An antibody Fv against the endoribonuclease YbeY

A tryptophan in a loop of YbeY, an endoribonuclease from the Parcubacteria group, is where both chains of our starting antibody meet their target. Next to it, CDR-H3 runs along a target strand, while CDR-H2 reaches toward two helices. Every structure and outcome here is predicted by a model, and none is measured.

The target: MRENSEILIYNSTKDKISQKFLKENVKKILRYLKKQKKSFSLILVSSSAMKQKNHYWRKKNQTTTVLTFSEGDIFLCPEEIKKQAFKMKISPKKFYQLLLIHSILHLFGYTHDNKKDTKKMEYLEAKILNSLKN

The starting design: VH: QVQLQESGPGLVKPSETLSLTCTVSGFSISGQSWSWIRQPPGKGLEWIGYISASGITYFHSPLKSRVTISVDTSKNQFSLKLSSVTAADTAVYYCAKNLVLYDLFGGSLYTIKYWGQGTLVTVSS VL: DIQMTQSPSSLSASVGDRVTITCRASENIDDYVAWYQQKQGKAPKLLLYADEYRADGVPSRFSGSGSGTDYTLTISSLQPEDFATYFCQHYEDGTFTFGQGTKLEIK

Predicted starting complex, target first:
């Protein structure tokens, strides 16, 4: 069966995160989920731009690491990701993997809107993250 | 391009069940969230209910006891049943696709992005 | 449930006017308010919920603002095609709530 997904990456920041790293992890996540045909966009934005988006859409006067639209736009903030990874004592690359898994699962209908769905989603996140190791 | 089309009887007798189907083209119905909204003639919009991406249904409180929303993924359709109808249920009925915005830890935000063209259902003897 | 009250219920204006429609929530809300435009005999069309989505056929003369309980839709220079009914909408905890609508008519 042929893969024909298109993963578009737009980096509007000076952060040097490898687009190859992002694409490879996305492809592994999609392969694990058997959804290799899914197309979507990863949009990397500055902390100030993310704060503006979070304020505008969610009325929160703070930045965040990720915002995901169900139609396939995933916004990532490299600056906040690095800051939160440091606080959590994990590598930024591992945190990117967690955020990619989380966002992609939302595109496929996983939610954390109730306790049952949260447990299901968290279980799957852990399984996929482990599959990306090594 | 996403398109939604309502279908079903335009006339329903009082006390019977109103049944509508929404056929979705240009997008898979799986893993997405879908709404039904109605508009009585000359009046405003009334949300009826939605089904979440995980299959959980949410209904407008006054209608909750009479409403069923279901999904048929094999036909790429979702449907509405409204039981025990009266003249007050006469309205244009819209099916719709929700747009959902997810945060890492926050609750999901729901908006209605794509609307069907609407179908008038009249409740009359 | 949260109630959304629009004002005014109807409004007469001329082409070129600046128009403001207000939506008030029955309590403080932290979520976005969406706005819809409905021309007579047509389905509603999503007008605003974020600046990013305005570009798909929604002109820059439409803007939204608000916080807490008070939210506004502004049309900076009214055009002939803008005469329609406008609805606000809020979502919280499994519930969509629409305002009752504001009919914008030509003066």
């Amino acid at each position: 069966m042929r893969e024909n997904s298109e993963i578009l990456i737009y980096n509007s920041t000076k952060d040097k995160i490898s687009q190859k790293f992002l694409k490879e992890n996305v492809k592994k996540i999609l392969r694990y989920l058997k959804k290799q045909k899914k197309s979507f966009s990863l949009i990397l934005v500055s902390s100030s731009a993310m704060k503006q988006k979070n304020h505008y859409w969610r009325k929160k006067n703070q930045t965040t690491t990720v915002l995901t639209f169900s139609e396939g736009d995933i916004f990532l903030c490299p600056e906040e990701i690095k800051k939160q990874a440091f606080k959590m004592k994990i590598s930024p690359k591992k945190f990117y993997q967690l955020l990619l898994i989380h966002s992609i699962l939302h595109l496929f209908g996983y939610t954390h809107d109730n306790k049952k769905d949260t447990k299901k989603m968290e279980y799957l996140e852990a399984k996929i993250l482990n599959s990306l190791k090594n | 391009q996403v398109q939604l089309q309502e279908s079903g009887p335009g006339l329903v007798k009082p006390s019977e069940t109103l049944s509508l189907t929404c056929t979705v083209s240009g997008f898979s119905i799986s893993g997405q969230s879908w709404s039904w909204i109605r508009q009585p003639p000359g009046k405003g919009l009334e949300w009826i209910g939605y089904i979440s991406a995980s299959g959980i249904t949410y209904f407008h409180s006054p209608l909750k006891s009479r409403v069923t929303i279901s999904v048929d993924t094999s036909k790429n359709q979702f449907s509405l049943k409204l039981s025990s109808v009266t003249a007050a249920d006469t309205a244009v009925y819209y099916c719709a696709k929700n747009l959902v915005l997810y945060d890492l830890f926050g609750g999901s935000l729901y908006t209605i992005k794509y609307w069907g063209q609407g179908t008038l259902v009249t409740v009359s003897s | 449930d949260i109630q959304m009250t629009q004002s005014p219920s109807s409004l007469s204006a001329s082409v070129g006017d600046r128009v403001t429609i207000t939506c008030r929530a029955s309590e403080n809300i932290d979520d976005y308010v969406a706005w819809y435009q409905q021309k007579q005999g047509k389905a509603p069309k999503l007008l605003l919920y974020a600046d990013e989505y305005r570009a798909d056929g929604v002109p820059s003369r439409f803007s939204g603002s608000g916080s807490g309980t008070d939210y506004t839709l502004t049309i900076s220079s009214l055009q002939p095609e803008d005469f329609a009914t406008y609805f606000c909408q809020h979502y919280e905890d499994g519930t969509f709530t629409f305002g009752q609508g504001t009919k914008l008519e030509i003066k």

Numbering is sequential along each chain. Antibody residues carry VH or VL, and all others belong to the target. We compare each design with the parent, the best design so far.

Design 1. We begin with VH G31F+V100I+L101E. VH G31 grazes L107, F108 and G109, VH V100 pairs its backbone with S70, and VH L101 rests on W57, L67 and F69. The design is expected to be a weaker binder. The model cannot place it reliably, and we cannot separate the three mutations.

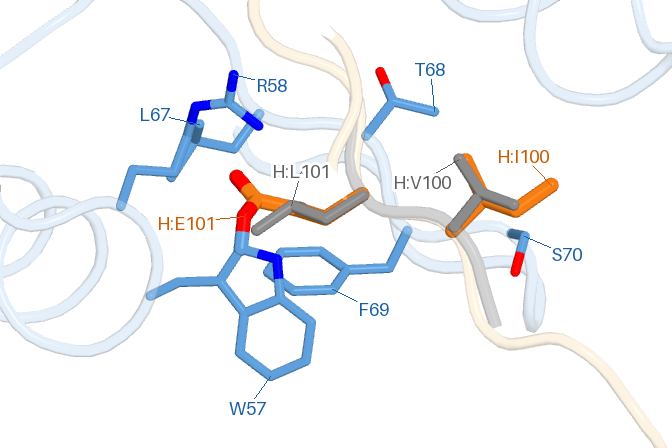
VH L101E+V100I near target W57, L67, F69 and S70, with old side chains gray, new ones orange and target residues blue. Each close-up shows one of several predicted models, with close polar atoms joined by dashes; the discussion ignores those that don't recur across predictions.

Design 2. VH L99Q+L101E replaces two CDR-H3 leucines, the first lying against F69 and E71, the second against W57, L67 and F69. This pair is less likely to bind, by the model. No dependable pose emerges, so contacts cannot tell us why.

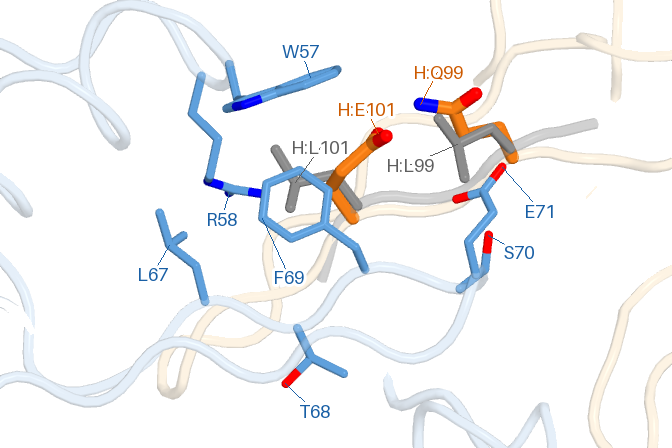
VH L99Q+L101E near target W57, L67, F69 and E71.

Design 3. Next comes VH L99P+G107D with VL Y53F. VH L99 touches F69 and E71, the VH G107 backbone hydrogen-bonds to R58, and VL Y53 has no lasting contact. We get a weaker predicted binder, with an uncertain pose. Adding proline and removing glycine both restrict a backbone, which might strain CDR-H3.

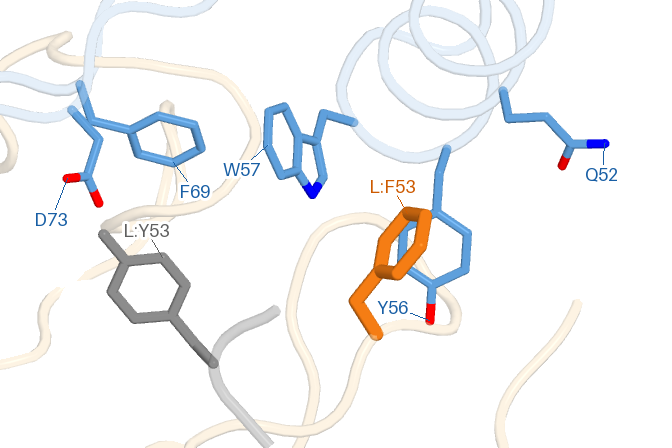
VL Y53F, overlaid on the parent's pose, near target Q52, Y56 and W57.

Design 4. In VH L101E+L104G, one leucine leaves W57, L67 and F69, and the other leaves the target's L99 and H102. The design is expected to be a much stronger binder and becomes the parent. VH E101 hydrogen-bonds to H55 and its backbone while still packing on L67 and F69. VH G104 pairs backbones with V66, and VH F105 takes over the packing on target L99 and H102. Glycine may let the loop settle along the strand, though the credit belongs to the pair.

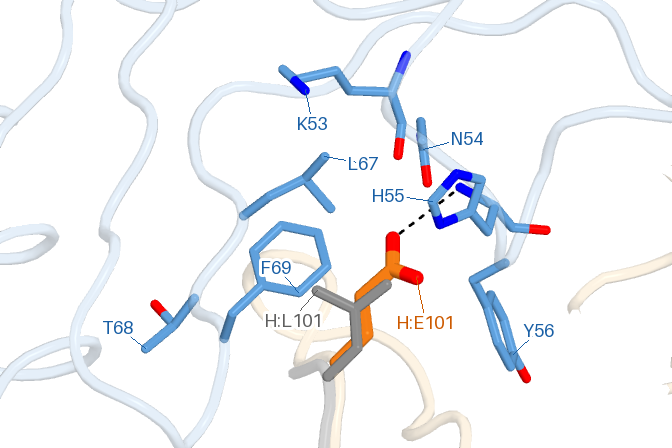
VH L101E near target H55, L67 and F69.

Design 5. Now we combine VH L99Q+D103Y with VL Y49V. VH L99 contacts F69 and E71, VH D103 hydrogen-bonds to W57 and T64, and VL Y49 leans on H55. By the model, binding becomes far less likely. Without a trustworthy pose, no single mutation can be blamed.

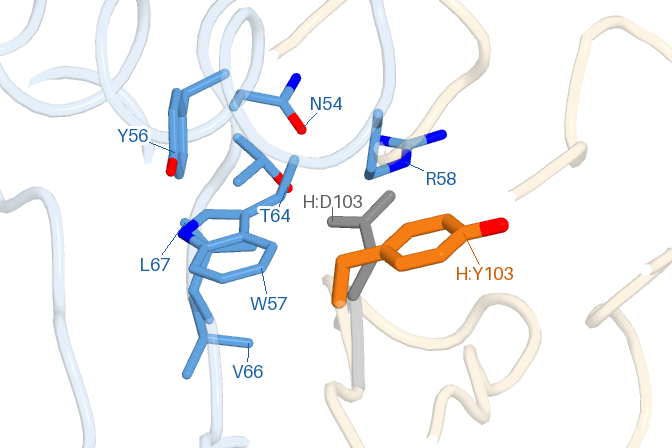
VH D103Y near target W57, T64 and L67.

Design 6. VH V100I adds one carbon to a residue that packs on S70 and pairs with its backbone. The result is expected to be a much weaker binder, and its placement is unclear. The fit beside S70 is probably tight, which could also account for design 1.

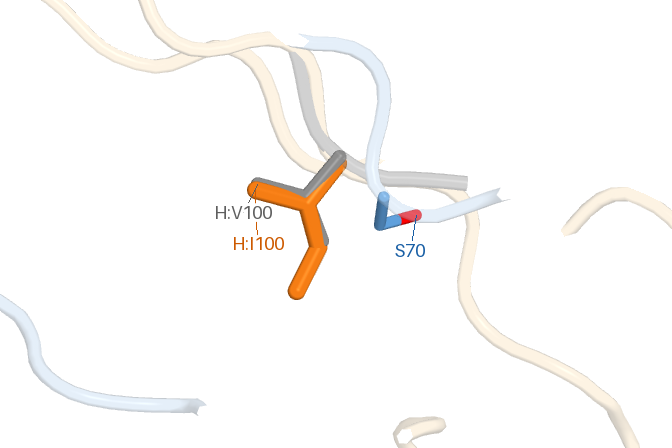
VH V100I beside target S70.

Design 7. Take VH A53H+S54R with VL Y32K. VH A53 sits on G109, VH S54 hydrogen-bonds to D117 and the G109 backbone, and VL Y32 holds Y56. This design is far less likely to bind, by the model, which finds no convincing pose. Crowding at the CDR-H2 tip and the loss of a ring against Y56 are both plausible causes.

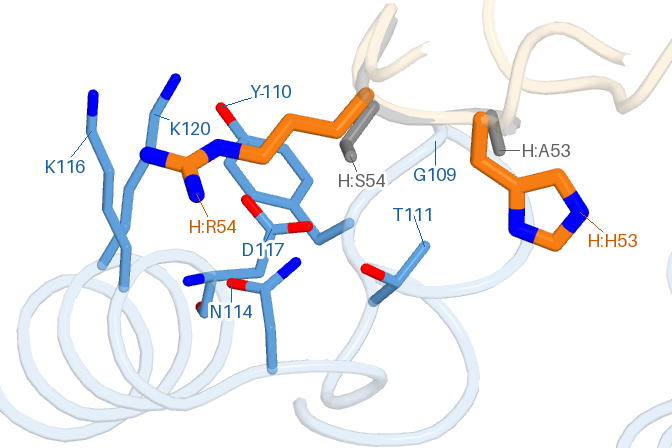
VH A53H+S54R, overlaid on the parent's pose, near target G109 and D117.

Design 8. Here we make VH G31F+I56S+D103Y. VH G31 brushes H106 through G109, VH I56 only skims N114 and D117, and VH D103 hydrogen-bonds to W57 and T64. A stronger binder is expected, and all three mutations carry forward. VH F31 packs on F108 and G109, VH S56 hydrogen-bonds to D117, and VH Y103 lies against N54, H55, Y56 and L67. Turning glancing contacts into close ones probably helps, though we cannot divide the credit.

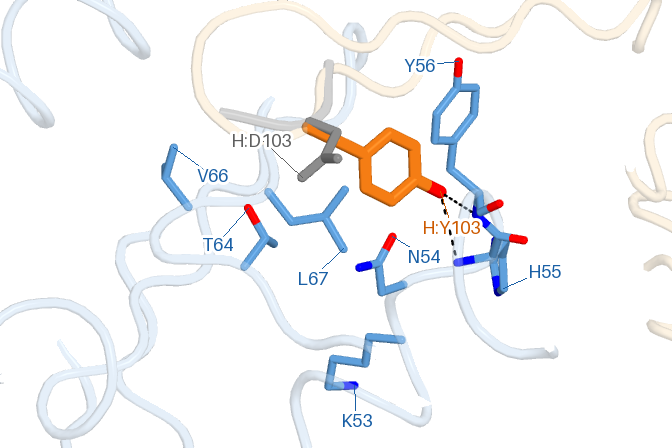
VH D103Y near target N54, H55, Y56 and L67.

Design 9. VH Y102G removes a ring that packs on T68 and H106, from a residue that pairs backbones with T68. The model makes binding much less likely and offers no reliable pose. The ring presumably anchors CDR-H3 between strand and helix.

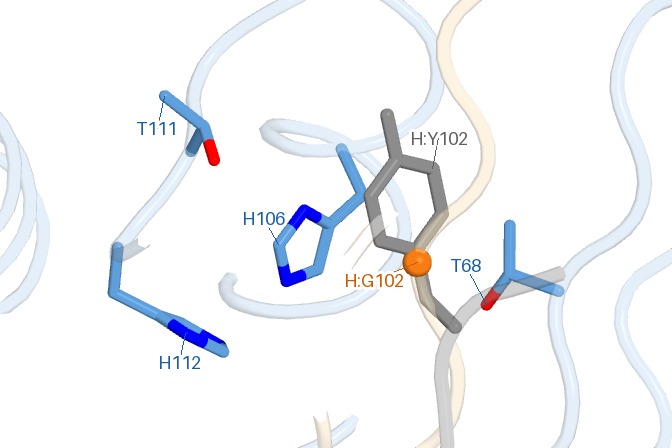
VH Y102G near target T68 and H106.

Design 10. With VH F31G+Y110R, we change the ring lying on F108 and G109 and the tyrosine hydrogen-bonded to D113. We expect a much weaker binder. VH R110 forms a salt bridge with D113, but VH G31 hardly reaches the target, and VH E101 and VH Y103 each lose a hydrogen bond to H55. The charge pair apparently cannot make up for two lost rings.

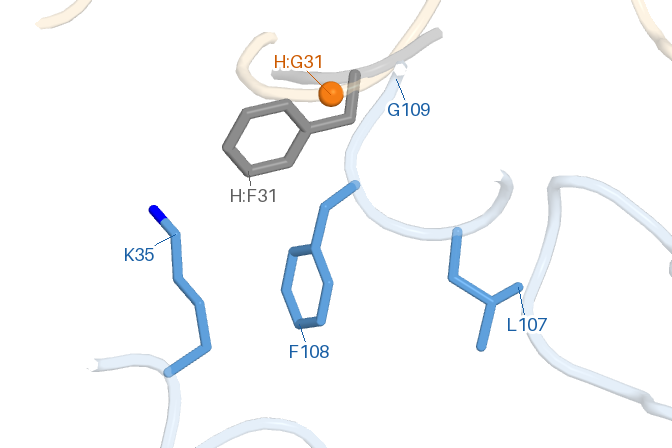
VH F31G near target L107, F108 and G109.

Design 11. VH Y103N changes the tyrosine that packs on N54, H55, Y56 and L67. This design is more likely to bind, by the model, and is our new parent. VH N103 hydrogen-bonds to N54 and T64 and packs on W57 and L67. A compact amide, able to donate and accept hydrogen bonds, seems to suit these polar neighbors better than the ring.

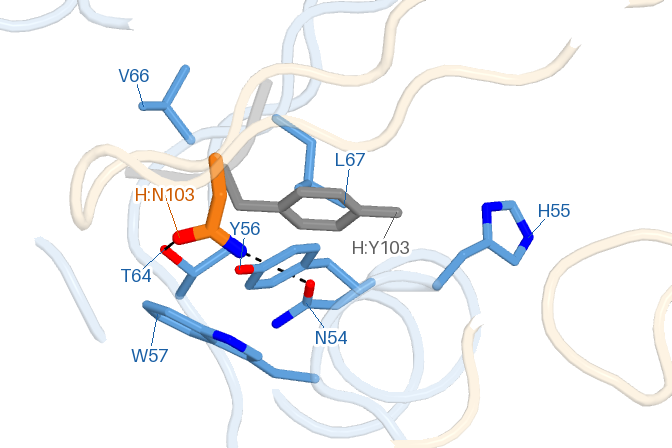
VH Y103N near target N54, W57, T64 and L67.

Design 12. Consider VH Y58F+K97T+Y114L. VH Y58 hydrogen-bonds to N114, VH K97 forms a salt bridge with E71, and VH Y114 grazes E71. The prediction is a far weaker binder with no settled pose. Losing the hydroxyl, the positive charge or both may be responsible.

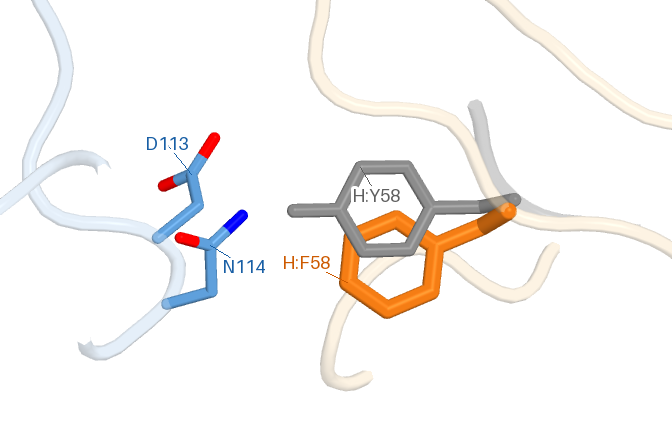
VH Y58F, overlaid on the parent's pose, near target D113 and N114.

Design 13. VH A53Y puts a ring where a methyl group rests on G109. Binding is far less likely, by the model, and the pose is uncertain. There is probably little room against the target backbone here, which also fits the histidine in design 7.

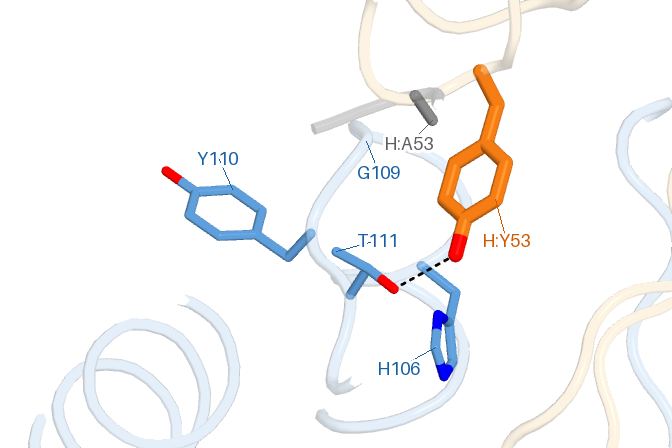
VH A53Y near target H106, G109 and T111.

Design 14. We pair VH N103L with VL Y32W. The asparagine hydrogen-bonds to N54 and T64, and the tyrosine packs on Y56 and bonds to its backbone. The design is expected to be a weaker binder. VH L103 makes only faint contact, while VL W32 keeps the packing without the hydrogen bond. The missing polar contacts are the likely cost.

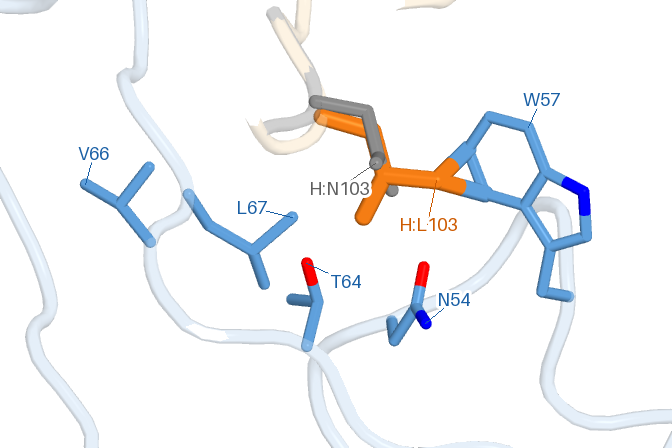
VH N103L near target N54, W57, T64 and L67.

Design 15. VH Y102R replaces the ring on T68 and H106 with a long, charged side chain. By the model, it is much less likely to bind. VH R102 keeps the backbone pairing, touches H106 and T111, and forms a salt bridge with D113, but no longer packs on T68. As with glycine, the ring's fit seems to be what is missing.

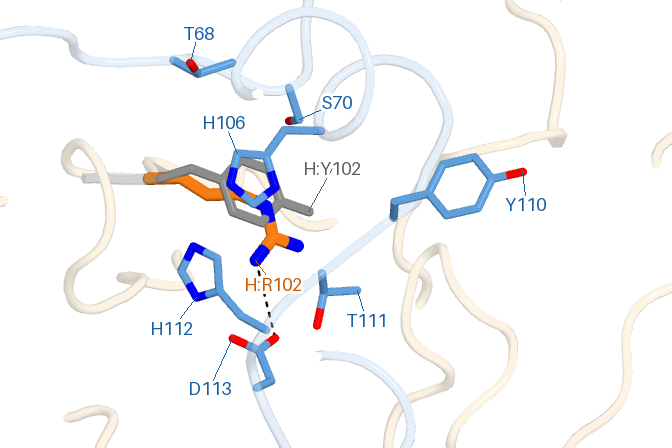
VH Y102R near target T68, H106, T111 and D113.

Design 16. VH S52Q lengthens a serine that lightly touches T111 and D113. A far weaker binder is expected. VH Q52 packs on G109, and a few contacts appear nearby, but VH F31, VH A53 and VH S54 all lose their hold on that glycine. The longer side chain probably pushes its neighbors away.

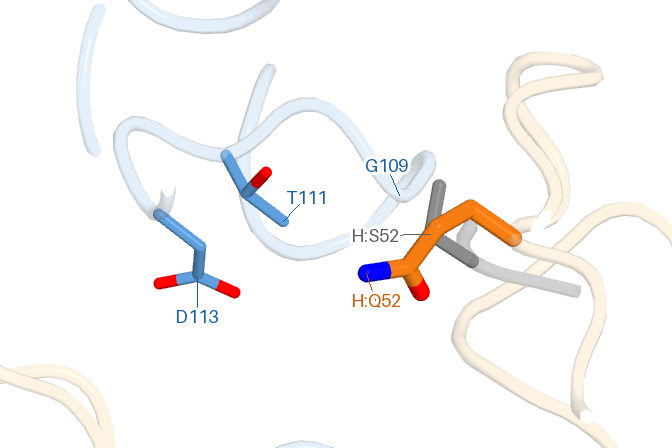
VH S52Q near target G109, T111 and D113, with the parent overlaid on the new pose.

The best overall is design 11, carrying VH G31F+I56S+L101E+D103N+L104G. It is expected to be a much stronger binder than the start, and its interface is modelled with confidence.

Its sequence: VH: QVQLQESGPGLVKPSETLSLTCTVSGFSISFQSWSWIRQPPGKGLEWIGYISASGSTYFHSPLKSRVTISVDTSKNQFSLKLSSVTAADTAVYYCAKNLVEYNGFGGSLYTIKYWGQGTLVTVSS VL: DIQMTQSPSSLSASVGDRVTITCRASENIDDYVAWYQQKQGKAPKLLLYADEYRADGVPSRFSGSGSGTDYTLTISSLQPEDFATYFCQHYEDGTFTFGQGTKLEIK

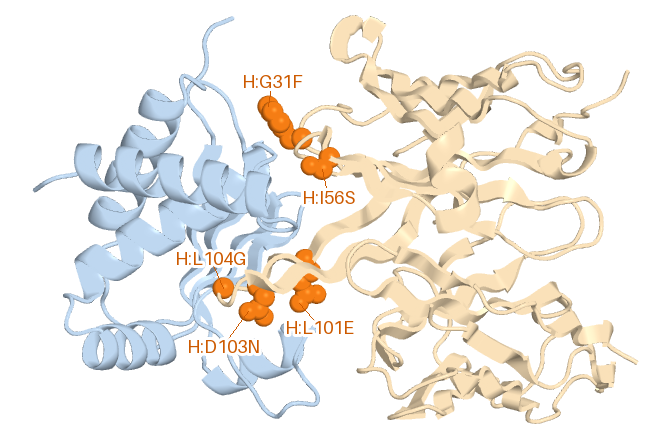
The final complex, with the target pale blue, the antibody pale orange and side chains that differ from the start as orange spheres.

So what does this target want? The predictions favor a CDR-H3 that pairs its backbone with S70, T68 and V66 through VH V100, VH Y102 and VH G104. Single mutations support valine at VH 100, a ring at VH 102, a compact amide at VH 103, and small residues at VH 52 and VH 53.

Combined mutations suggest glutamate at VH 101 facing H55, together with glycine at VH 104. They also point to a ring at VH 31 on F108 and a serine at VH 56 for D117. It seems prudent to keep VH K97 opposite E71, VH Y58 on N114, VH Y110 on D113 and VL Y32 on Y56.

The model advises against added bulk beside S70 or at the CDR-H2 tip, and against trading a well-seated tyrosine for a salt bridge to D113.